Client: An arginine on one of the target's helices stands out, because two serines of my nanobody form hydrogen bonds with it. The target is a DUF3024 domain-containing protein from Amycolatopsis.

The target sequence: MAIPELALRQIERWCAQRVPEHLRDRLRVECRVRDGVVTIVELRTDDDSEQGIAQLRFDEFGIWSMLRSDGRGGWLADPDAPVASTPPPLLSEI

The starting nanobody: QVQLQESGGGLVQAGGSLRLSCAASGSILSSNSVGWYRQAPGKQREFVAISLTVSTYYAGSVKGRFTISRDNAKNTVYLQMNSLEPEDTAVYYCNVQRGDDNYWGQGTQVTVSA

Structure prediction before any mutation:
């Protein structure tokens, strides 16, 4: 199911606001969209490395859920994370 | 309404250590960038350390000597400062960035004597 445009803009704005302006030449947070999944990563431009933060998943019932990075390129369920009809409740828990 | 209060500053000899604390009112640490900055007399405020969502980043002059950390249960962020040098003398400020809003504490003085 396609991600609603407003929800994607909410996620993108959240990502853009993670790093203070004076550090954005060295650190960035990006969201990458594929199907109903938004993958959030942190990029370090000084060594071209990246680290996963979270995946937000939009299901066929219009519900968002979240996985957290395991630190090794994989993703883990967080049983304490909320499910919601919009991204902000999940974004606030990252 | 968010308020930040730094503490833990003081006078220390070169080579010594201090731990700074920043107590936050309200629940501001979750999902926000939290950082430490410093300002020496007659100089502009400069970046020291930042705690991002999953990682930390340090100014080159303090990397390896300073460590930022958080205690969410106490709504507090710390800066552990080891191997202090006279050049680290400054007022240290904590900062929380929530979206476009920046919150600053009033600062705590750190003085490192030779």
């Amino acid at each position: 199911m396609a991600i609603p445009e407003l929800a994607l803009r909410q996620i993108e704005r959240w990502c853009a606001q993670r790093v203070p302006e004076h550090l954005r030449d060295r650190l960035r947070v990006e969201c990458r969209v594929r199907d109903g999944v938004v993958t959030i990563v942190e990029l370090r431009t000084d060594d071209d490395s990246e680290q996963g933060i979270a995946q937000l998943r939009f299901d066929e019932f219009g519900i968002w859920s979240m996985l957290r990075s395991d630190g090794r390129g994989g993703w883990l369920a967080d049983p304490d994370a909320p499910v919601a009809s919009t991204p902000p409740p999940l974004l606030s828990e990252i | 309404q968010v308020q930040l209060q730094e503490s833990g500053g003081g006078l220390v000899q070169a080579g010594g250590s201090l731990r700074l604390s920043c107590a936050a009112s309200g629940s501001i640490l979750s999902s926000n960038s939290v950082g430490w900055y410093r300002q020496a007399p007659g100089k502009q405020r400069e970046f020291v350390a930042i705690s991002l969502t999953v990682s930390t980043y340090y100014a080159g002059s303090v990397k390896g000597r300073f460590t930022i950390s958080r205690d969410n249960a106490k709504n507090t962020v710390y800066l552990q400062m080891n191997s202090l040098e006279p050049e680290d003398t400054a007022v240290y400020y904590c900062n929380v960035q929530r979206g476009d809003d920046n919150y600053w504490g009033q600062g705590t003085q750190v003085t490192v004597s030779a």

How do they fit together?

Consultant: That is target Arg18, met by Ser31 and Ser33 in the binder's CDR1 loop, numbering each chain sequentially rather than by an antibody scheme. CDR2 lies against target strand residues including Leu27, Glu42 and Arg44, the framework covers His22 and Leu23, and CDR3 reaches Pro20 and Arg13. Every structure and outcome here is computed, with no binding measurements behind it.

Client: What does the binder mutation Leu52→Phe do to affinity?

Consultant: It reduces predicted affinity. Leu52, in CDR2, rests against target Leu27, whereas the phenylalanine design has no reliable docked arrangement. The ring may be too bulky for the space, though there are no new contacts to confirm that.

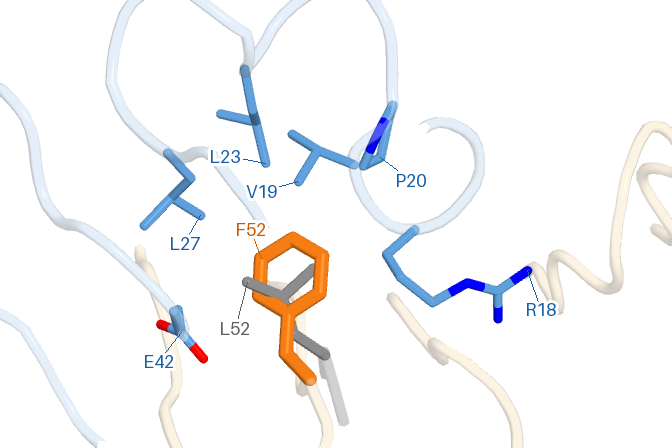
Leu52→Phe is shown near target Val19, Leu27 and Glu42, with the old side chain gray, the new one orange and target residues blue. Only one of the repeated predictions is pictured each time, with dashes for its possible hydrogen bonds; the text follows the consensus of the predictions, so the two can differ.

Client: Predict the consequence of Leu52→Val for target engagement.

Consultant: Probably no change. The shorter valine only grazes Leu27 and nearby target residues. Binder Tyr57 trades its packing on Leu27 for a hydrogen bond to target Arg26, and binder Thr53 gains contact with Trp14, which may compensate. The starting sequence remains the best design so far.

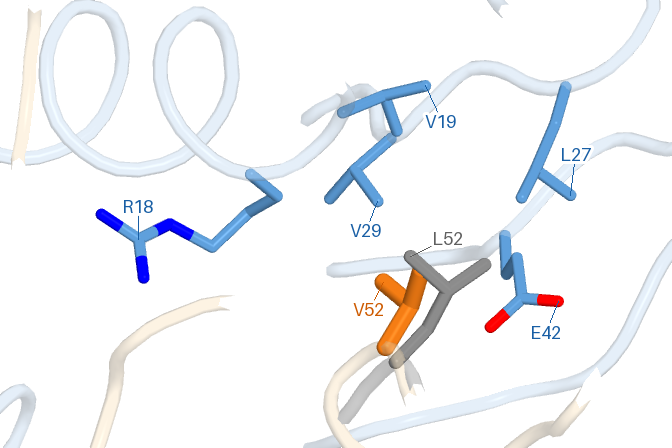
Leu52→Val is shown among target Arg18, Val19, Leu27, Val29 and Glu42.

Client: Rank Ser55→Gly against the best design so far: which binds more strongly?

Consultant: The starting design, by a wide predicted margin. Ser55 in CDR2 hydrogen-bonds to target Glu42, and with glycine no convincing complex emerges. Glycine removes the hydroxyl and loosens the backbone, and either could be responsible.

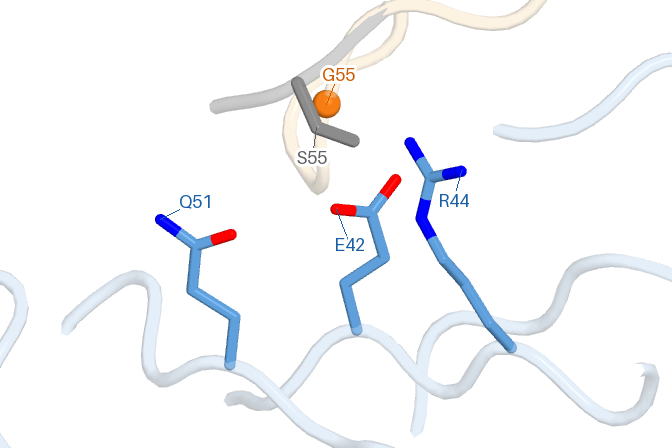
Ser55→Gly is overlaid on the earlier design's pose, beside target Glu42, Arg44 and Gln51.

Client: True or false: Ser31→Gly would favor binding.

Consultant: False; predicted binding is about the same, so serine stays. This CDR1 position loses its hydrogen bond to the backbone of target Ser92 but keeps its own backbone bond to Arg18. The hydroxyl seems dispensable in this design.

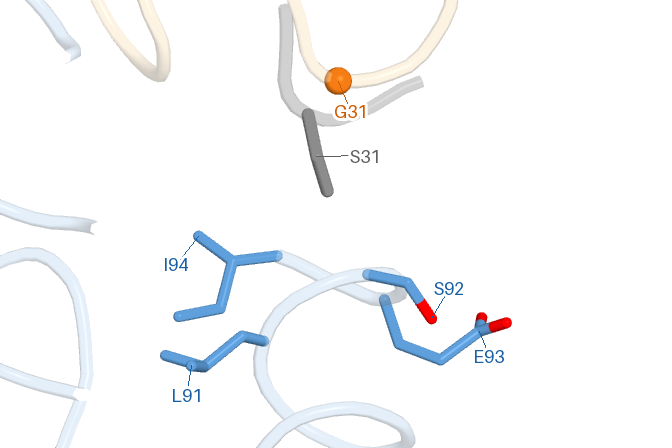
Ser31→Gly is shown beside target Leu91, Ser92, Glu93 and Ile94.

Client: Which better describes the Asp100→Asn design, a stronger binder or a weaker one?

Consultant: Neither; it is expected to bind equivalently and is not kept. Asp100 in CDR3 forms a salt bridge with target Arg13, while neutral asparagine merely brushes Gln17. Binder Leu52 also gains packing against Glu42, so the salt bridge may be either worth little or offset.

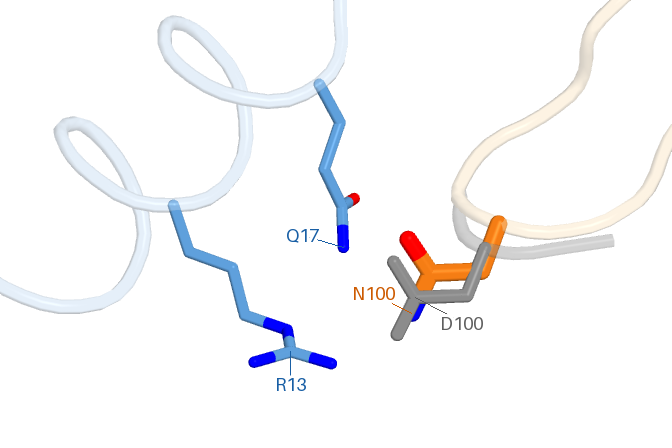
Asp100→Asn is shown with target Arg13 and Gln17.

Client: What happens to affinity with Thr53→Pro?

Consultant: Predicted affinity holds about level, and threonine stays. Binder Thr53, in CDR2, leans on the target's Ile53, and proline leans on Trp14 instead. Binder Val54 loses contact with Gln51 and the Asp100 salt bridge disappears, apparently at little net cost.

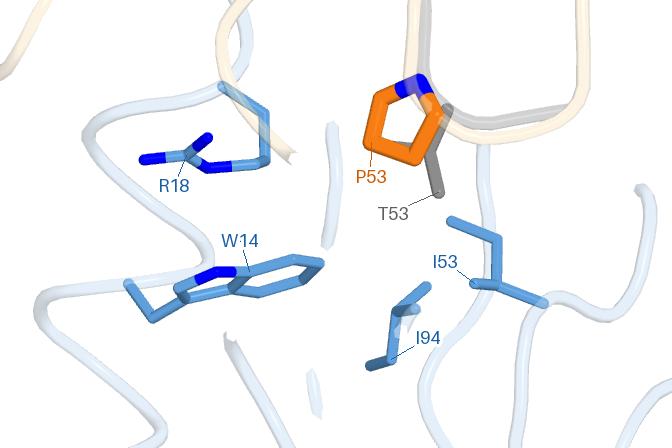
Thr53→Pro is shown among target Trp14, Arg18, Ile53 and Ile94.

Client: What do you predict for target engagement with Ser30→Ile?

Consultant: Probably much stronger engagement, making this the best design so far. Ser30 in CDR1 hardly reaches target Ser92, but isoleucine packs against Glu93, plausibly using the nonpolar carbons that precede glutamate's charged tip. CDR2 also gains packing, with Leu52 against target Val19 and Glu42, and Ser55 against Glu42. The benefit may therefore extend across the interface. Ile30 is carried forward.

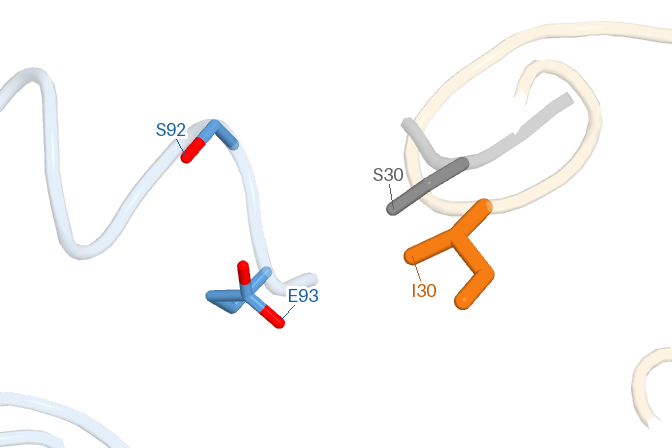
Ser30→Ile is shown next to target Ser92 and Glu93.

Client: Rank Ser31→Thr against that Ile30 design.

Consultant: The Ile30 design is predicted to bind far more strongly. Its Ser31 hydrogen-bonds to target Arg18 and the Leu91 backbone while nestling against Ser92, whereas threonine holds no lasting contact. Binder Asn32 picks up a bond to Arg18, but Ile30 leaves Glu93 and binder Gln97 loses its bond to Gln17. I infer that even an extra methyl group crowds this spot.

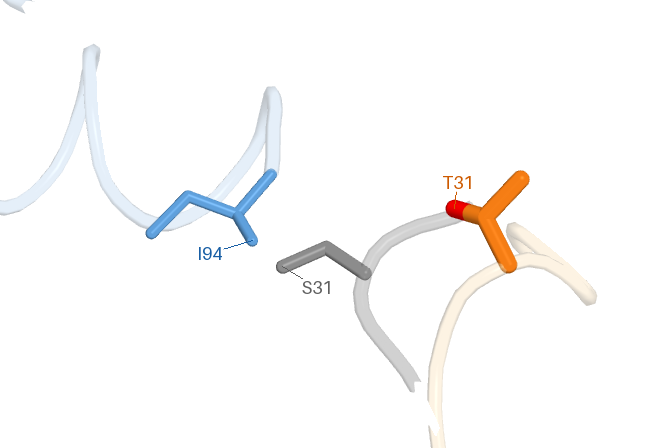
Ser31→Thr is shown near target Ile94, with the old binder laid onto the new pose.

Client: True or false: relative to the best design so far, Ser31→Phe would favor binding.

Consultant: False; it is expected to disfavor binding heavily. Phenylalanine keeps none of serine's contacts, and the nanobody shifts on the target. Binder Ile30 parts from Glu93, Ser33 from the Arg18 backbone and Phe47 from His22. The ring probably cannot fit where serine sits.

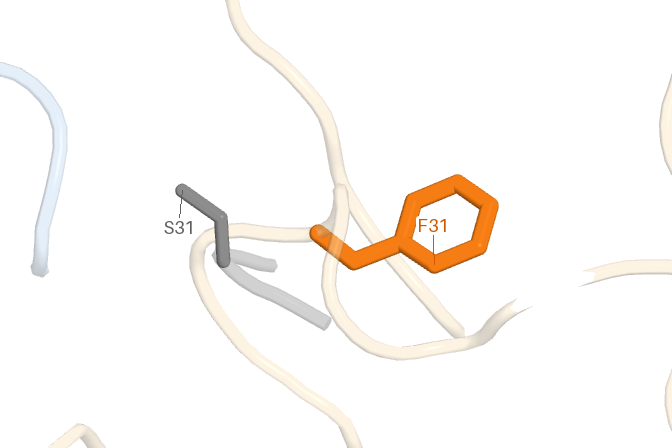
Ser31→Phe is shown with the old binder laid onto the new pose and no target residue near enough to draw.

Client: Is the Ser33→Asp design a stronger binder or a weaker one?

Consultant: A far weaker one, by prediction. Ser33 in CDR1 hydrogen-bonds to the backbone of target Arg18, and the aspartate design cannot be placed with confidence. If serine donates to the backbone carbonyl, a charged carboxylate would be a poor substitute, since it cannot donate.

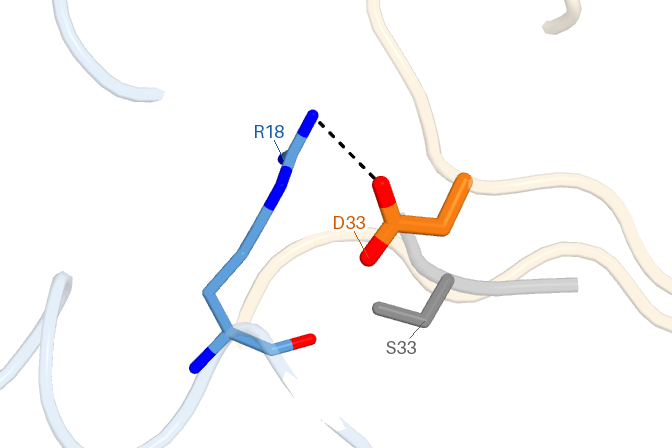
Ser33→Asp is shown beside target Arg18.

Client: What does Thr56→Pro do to affinity?

Consultant: It sharply reduces modelled affinity. This CDR2 position keeps its backbone hydrogen bond to target Arg44, and binder Ser55 and Tyr57 even gain bonds to Arg44 and Asp46, respectively. However, binder Ile30, Phe47 and Leu52 lose their packing on Glu93, His22 and Val19. Proline's rigid ring may reposition the binder at the expense of those contacts.

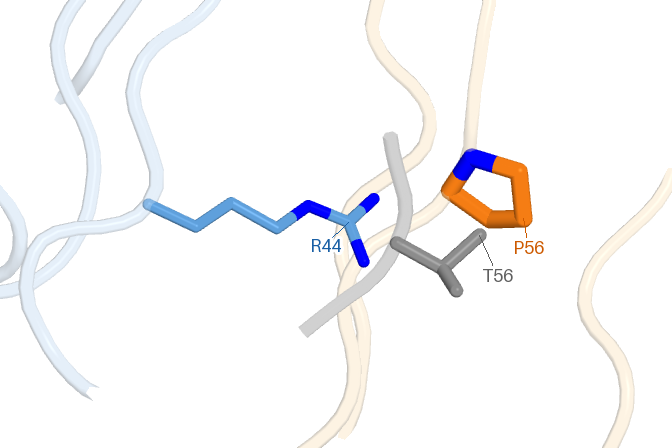
Thr56→Pro is shown beside target Arg44.

Client: Predict how Gln97→His affects target engagement.

Consultant: Probably stronger engagement, so His97 joins Ile30 in the best design so far. At this CDR3 position, both residues hydrogen-bond to the backbone of target Gln17 and lie against Pro20. The contacts do not explain the gain, although a flat, less flexible imidazole may suit the proline ring better.

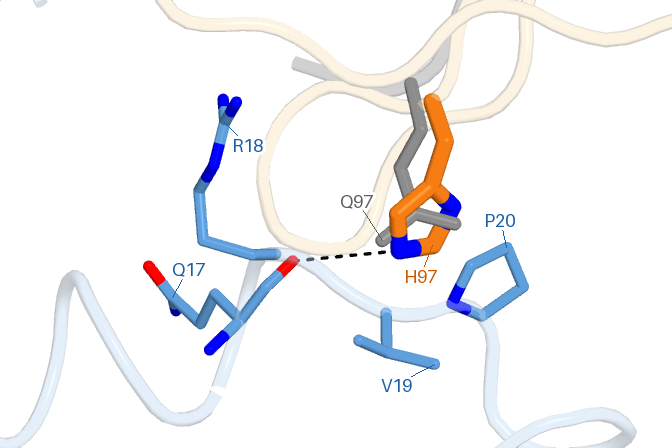
Gln97→His is shown with target Gln17, Arg18, Val19 and Pro20.

Client: Which binds more strongly, this His97 design or the same design with Leu52→Val?

Consultant: The leucine version, by a large computed margin. Leu52 now sits against target Val19 and Glu42, which valine scarcely reaches. Binder Thr53 and Val54 lose their backbone hydrogen bonds to Glu42, and Ile30 loses Glu93. The same mutation is neutral in the starting design, so leucine's reach seems to matter more once these surrounding contacts have formed.

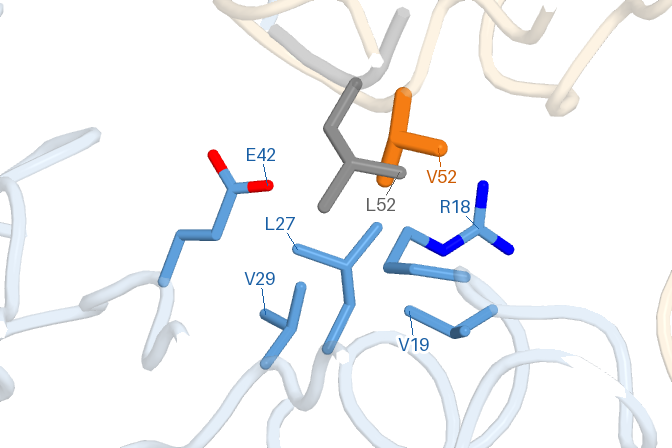
Leu52→Val is shown with target Arg18, Val19, Leu27, Val29 and Glu42.

Client: True or false: Thr53→His would favor binding.

Consultant: False; modelled binding is essentially unaffected, and it is not kept. Histidine retains the backbone bond to target Glu42 and the packing on target Ile53. It gives up threonine's hydrogen bond to Arg18 while touching Ile94 and bonding to its backbone, seemingly an even exchange.

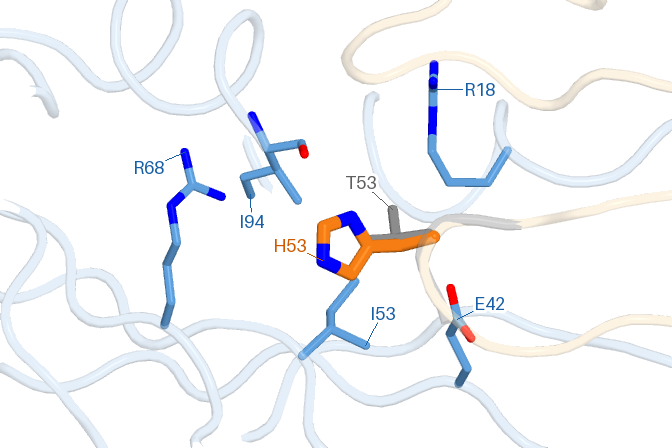
Thr53→His is shown among target Arg18, Glu42, Ile53, Arg68 and Ile94.

Client: Does Thr53→Ile make a stronger binder than the best design so far, or a weaker one?

Consultant: Neither; the predictions are comparable, so threonine remains. Isoleucine cannot make the side-chain bond to target Arg18, but it keeps the contacts with target Glu42 and Ile53 and adds Ile94. That nonpolar packing may balance the losses, which include binder Thr56's backbone bond to Arg44.

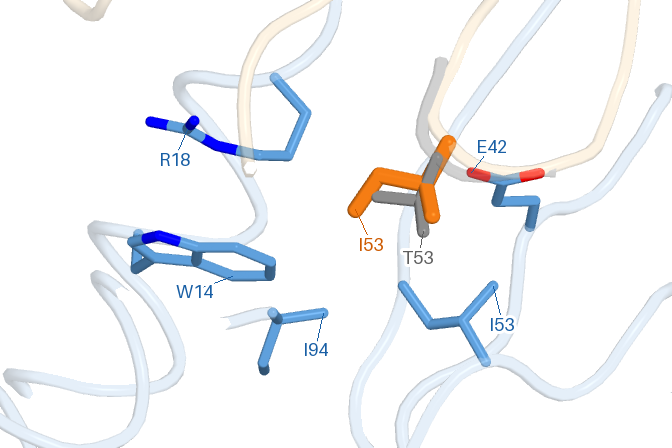
Thr53→Ile is shown among target Trp14, Arg18, Glu42, Ile53 and Ile94.

Client: How does Thr53→Tyr affect affinity?

Consultant: It lowers predicted affinity. Tyrosine keeps the backbone bond to Glu42 and spreads over target Trp14, Arg18, Glu42, Ile53 and Ile94, but the hydrogen bond to Arg18 goes, as does binder Ser55's packing on Glu42. Histidine and isoleucine lose that Arg18 bond harmlessly, so tyrosine's bulk is the likelier cause.

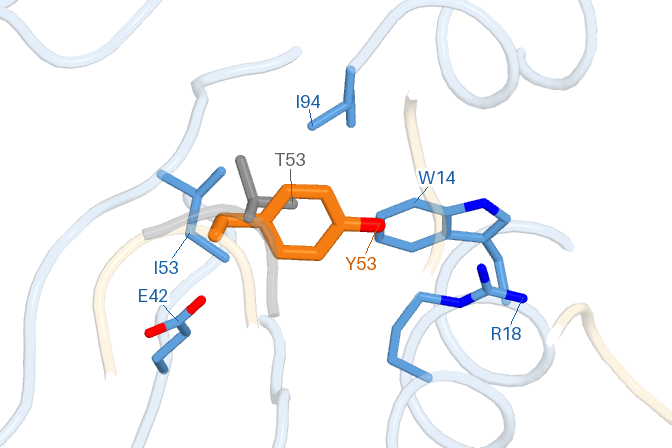
Thr53→Tyr is shown with target Trp14, Arg18, Glu42, Ile53 and Ile94.

Client: What consequence do you expect from Ser55→Thr?

Consultant: Probably stronger engagement, and Thr55 enters the best design so far. Threonine preserves serine's packing and its backbone and side-chain hydrogen bonds with target Glu42, then adds packing against Arg44. Binder Thr53 also gains a bond to Glu42. The methyl group plausibly fills spare room while the hydroxyl, absent in glycine, keeps its partner.

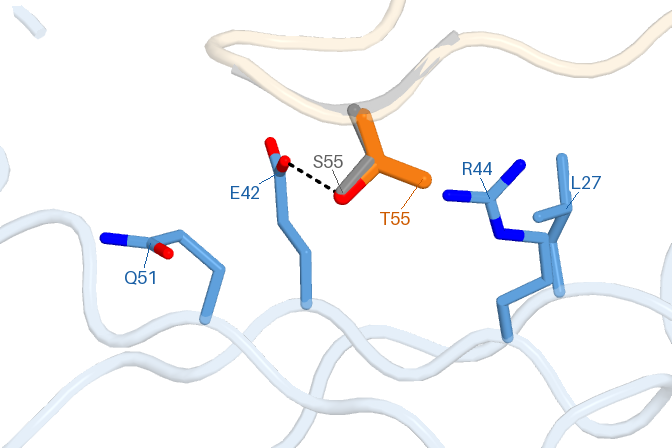
Ser55→Thr is shown near target Leu27, Glu42, Arg44 and Gln51.

Client: Rank Ser31→Met against the best design so far.

Consultant: The serine design is predicted to bind more strongly. Methionine keeps the backbone bond to target Arg18 but loses the bonds to Trp14 and the Leu91 backbone, along with the packing on Ser92. Binder Ile30 also leaves Glu93, and Thr56 loses its bond to Arg44. As with threonine and phenylalanine, there seems to be too little room.

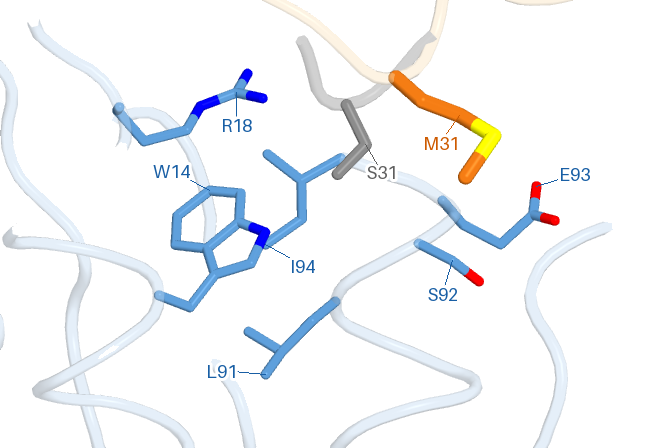
Ser31→Met is shown with target Trp14, Arg18 and Leu91 through Ile94.

Client: Which design is best overall?

Consultant: The one combining Ser30→Ile, Ser55→Thr and Gln97→His. It is predicted to bind far better than the starting nanobody, and its interface is modelled with confidence.

Its sequence: QVQLQESGGGLVQAGGSLRLSCAASGSILISNSVGWYRQAPGKQREFVAISLTVTTYYAGSVKGRFTISRDNAKNTVYLQMNSLEPEDTAVYYCNVHRGDDNYWGQGTQVTVSA

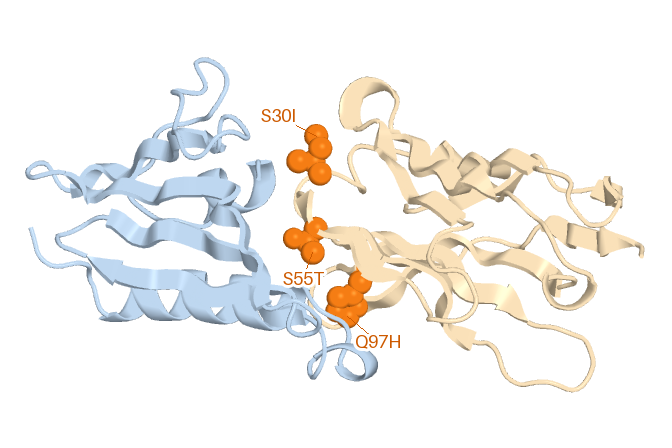
The whole final complex is shown with the target pale blue, the binder pale orange and the side chains that differ from the start as orange spheres.

Client: What does this target want from a binder?

Consultant: In CDR1, the predictions favor isoleucine at position 30 against target Glu93, a very small residue at 31, and serine at 33 for the Arg18 backbone. In CDR2, they favor leucine at 52 against Val19, Leu27 and Glu42, and threonine at 55, offering a hydroxyl to Glu42 and packing to Arg44. The backbone of binder positions 53 to 56 also bonds to Glu42 or Arg44. In CDR3, histidine at 97 is preferred against Pro20. Binder Tyr37, Phe47, Ile50 and Tyr57 cover the target patch around His22 and Leu23, though no mutation tests them.

Position 53 tolerates several side chains, and position 100 can lose its charge in the starting design. The predictions argue against anything larger than serine at 31, aspartate at 33, phenylalanine at 52, tyrosine at 53, glycine at 55 and proline at 56. They also disfavor valine at 52 once the surrounding contacts have formed, so a mutation tolerated in one design needs checking again in the next.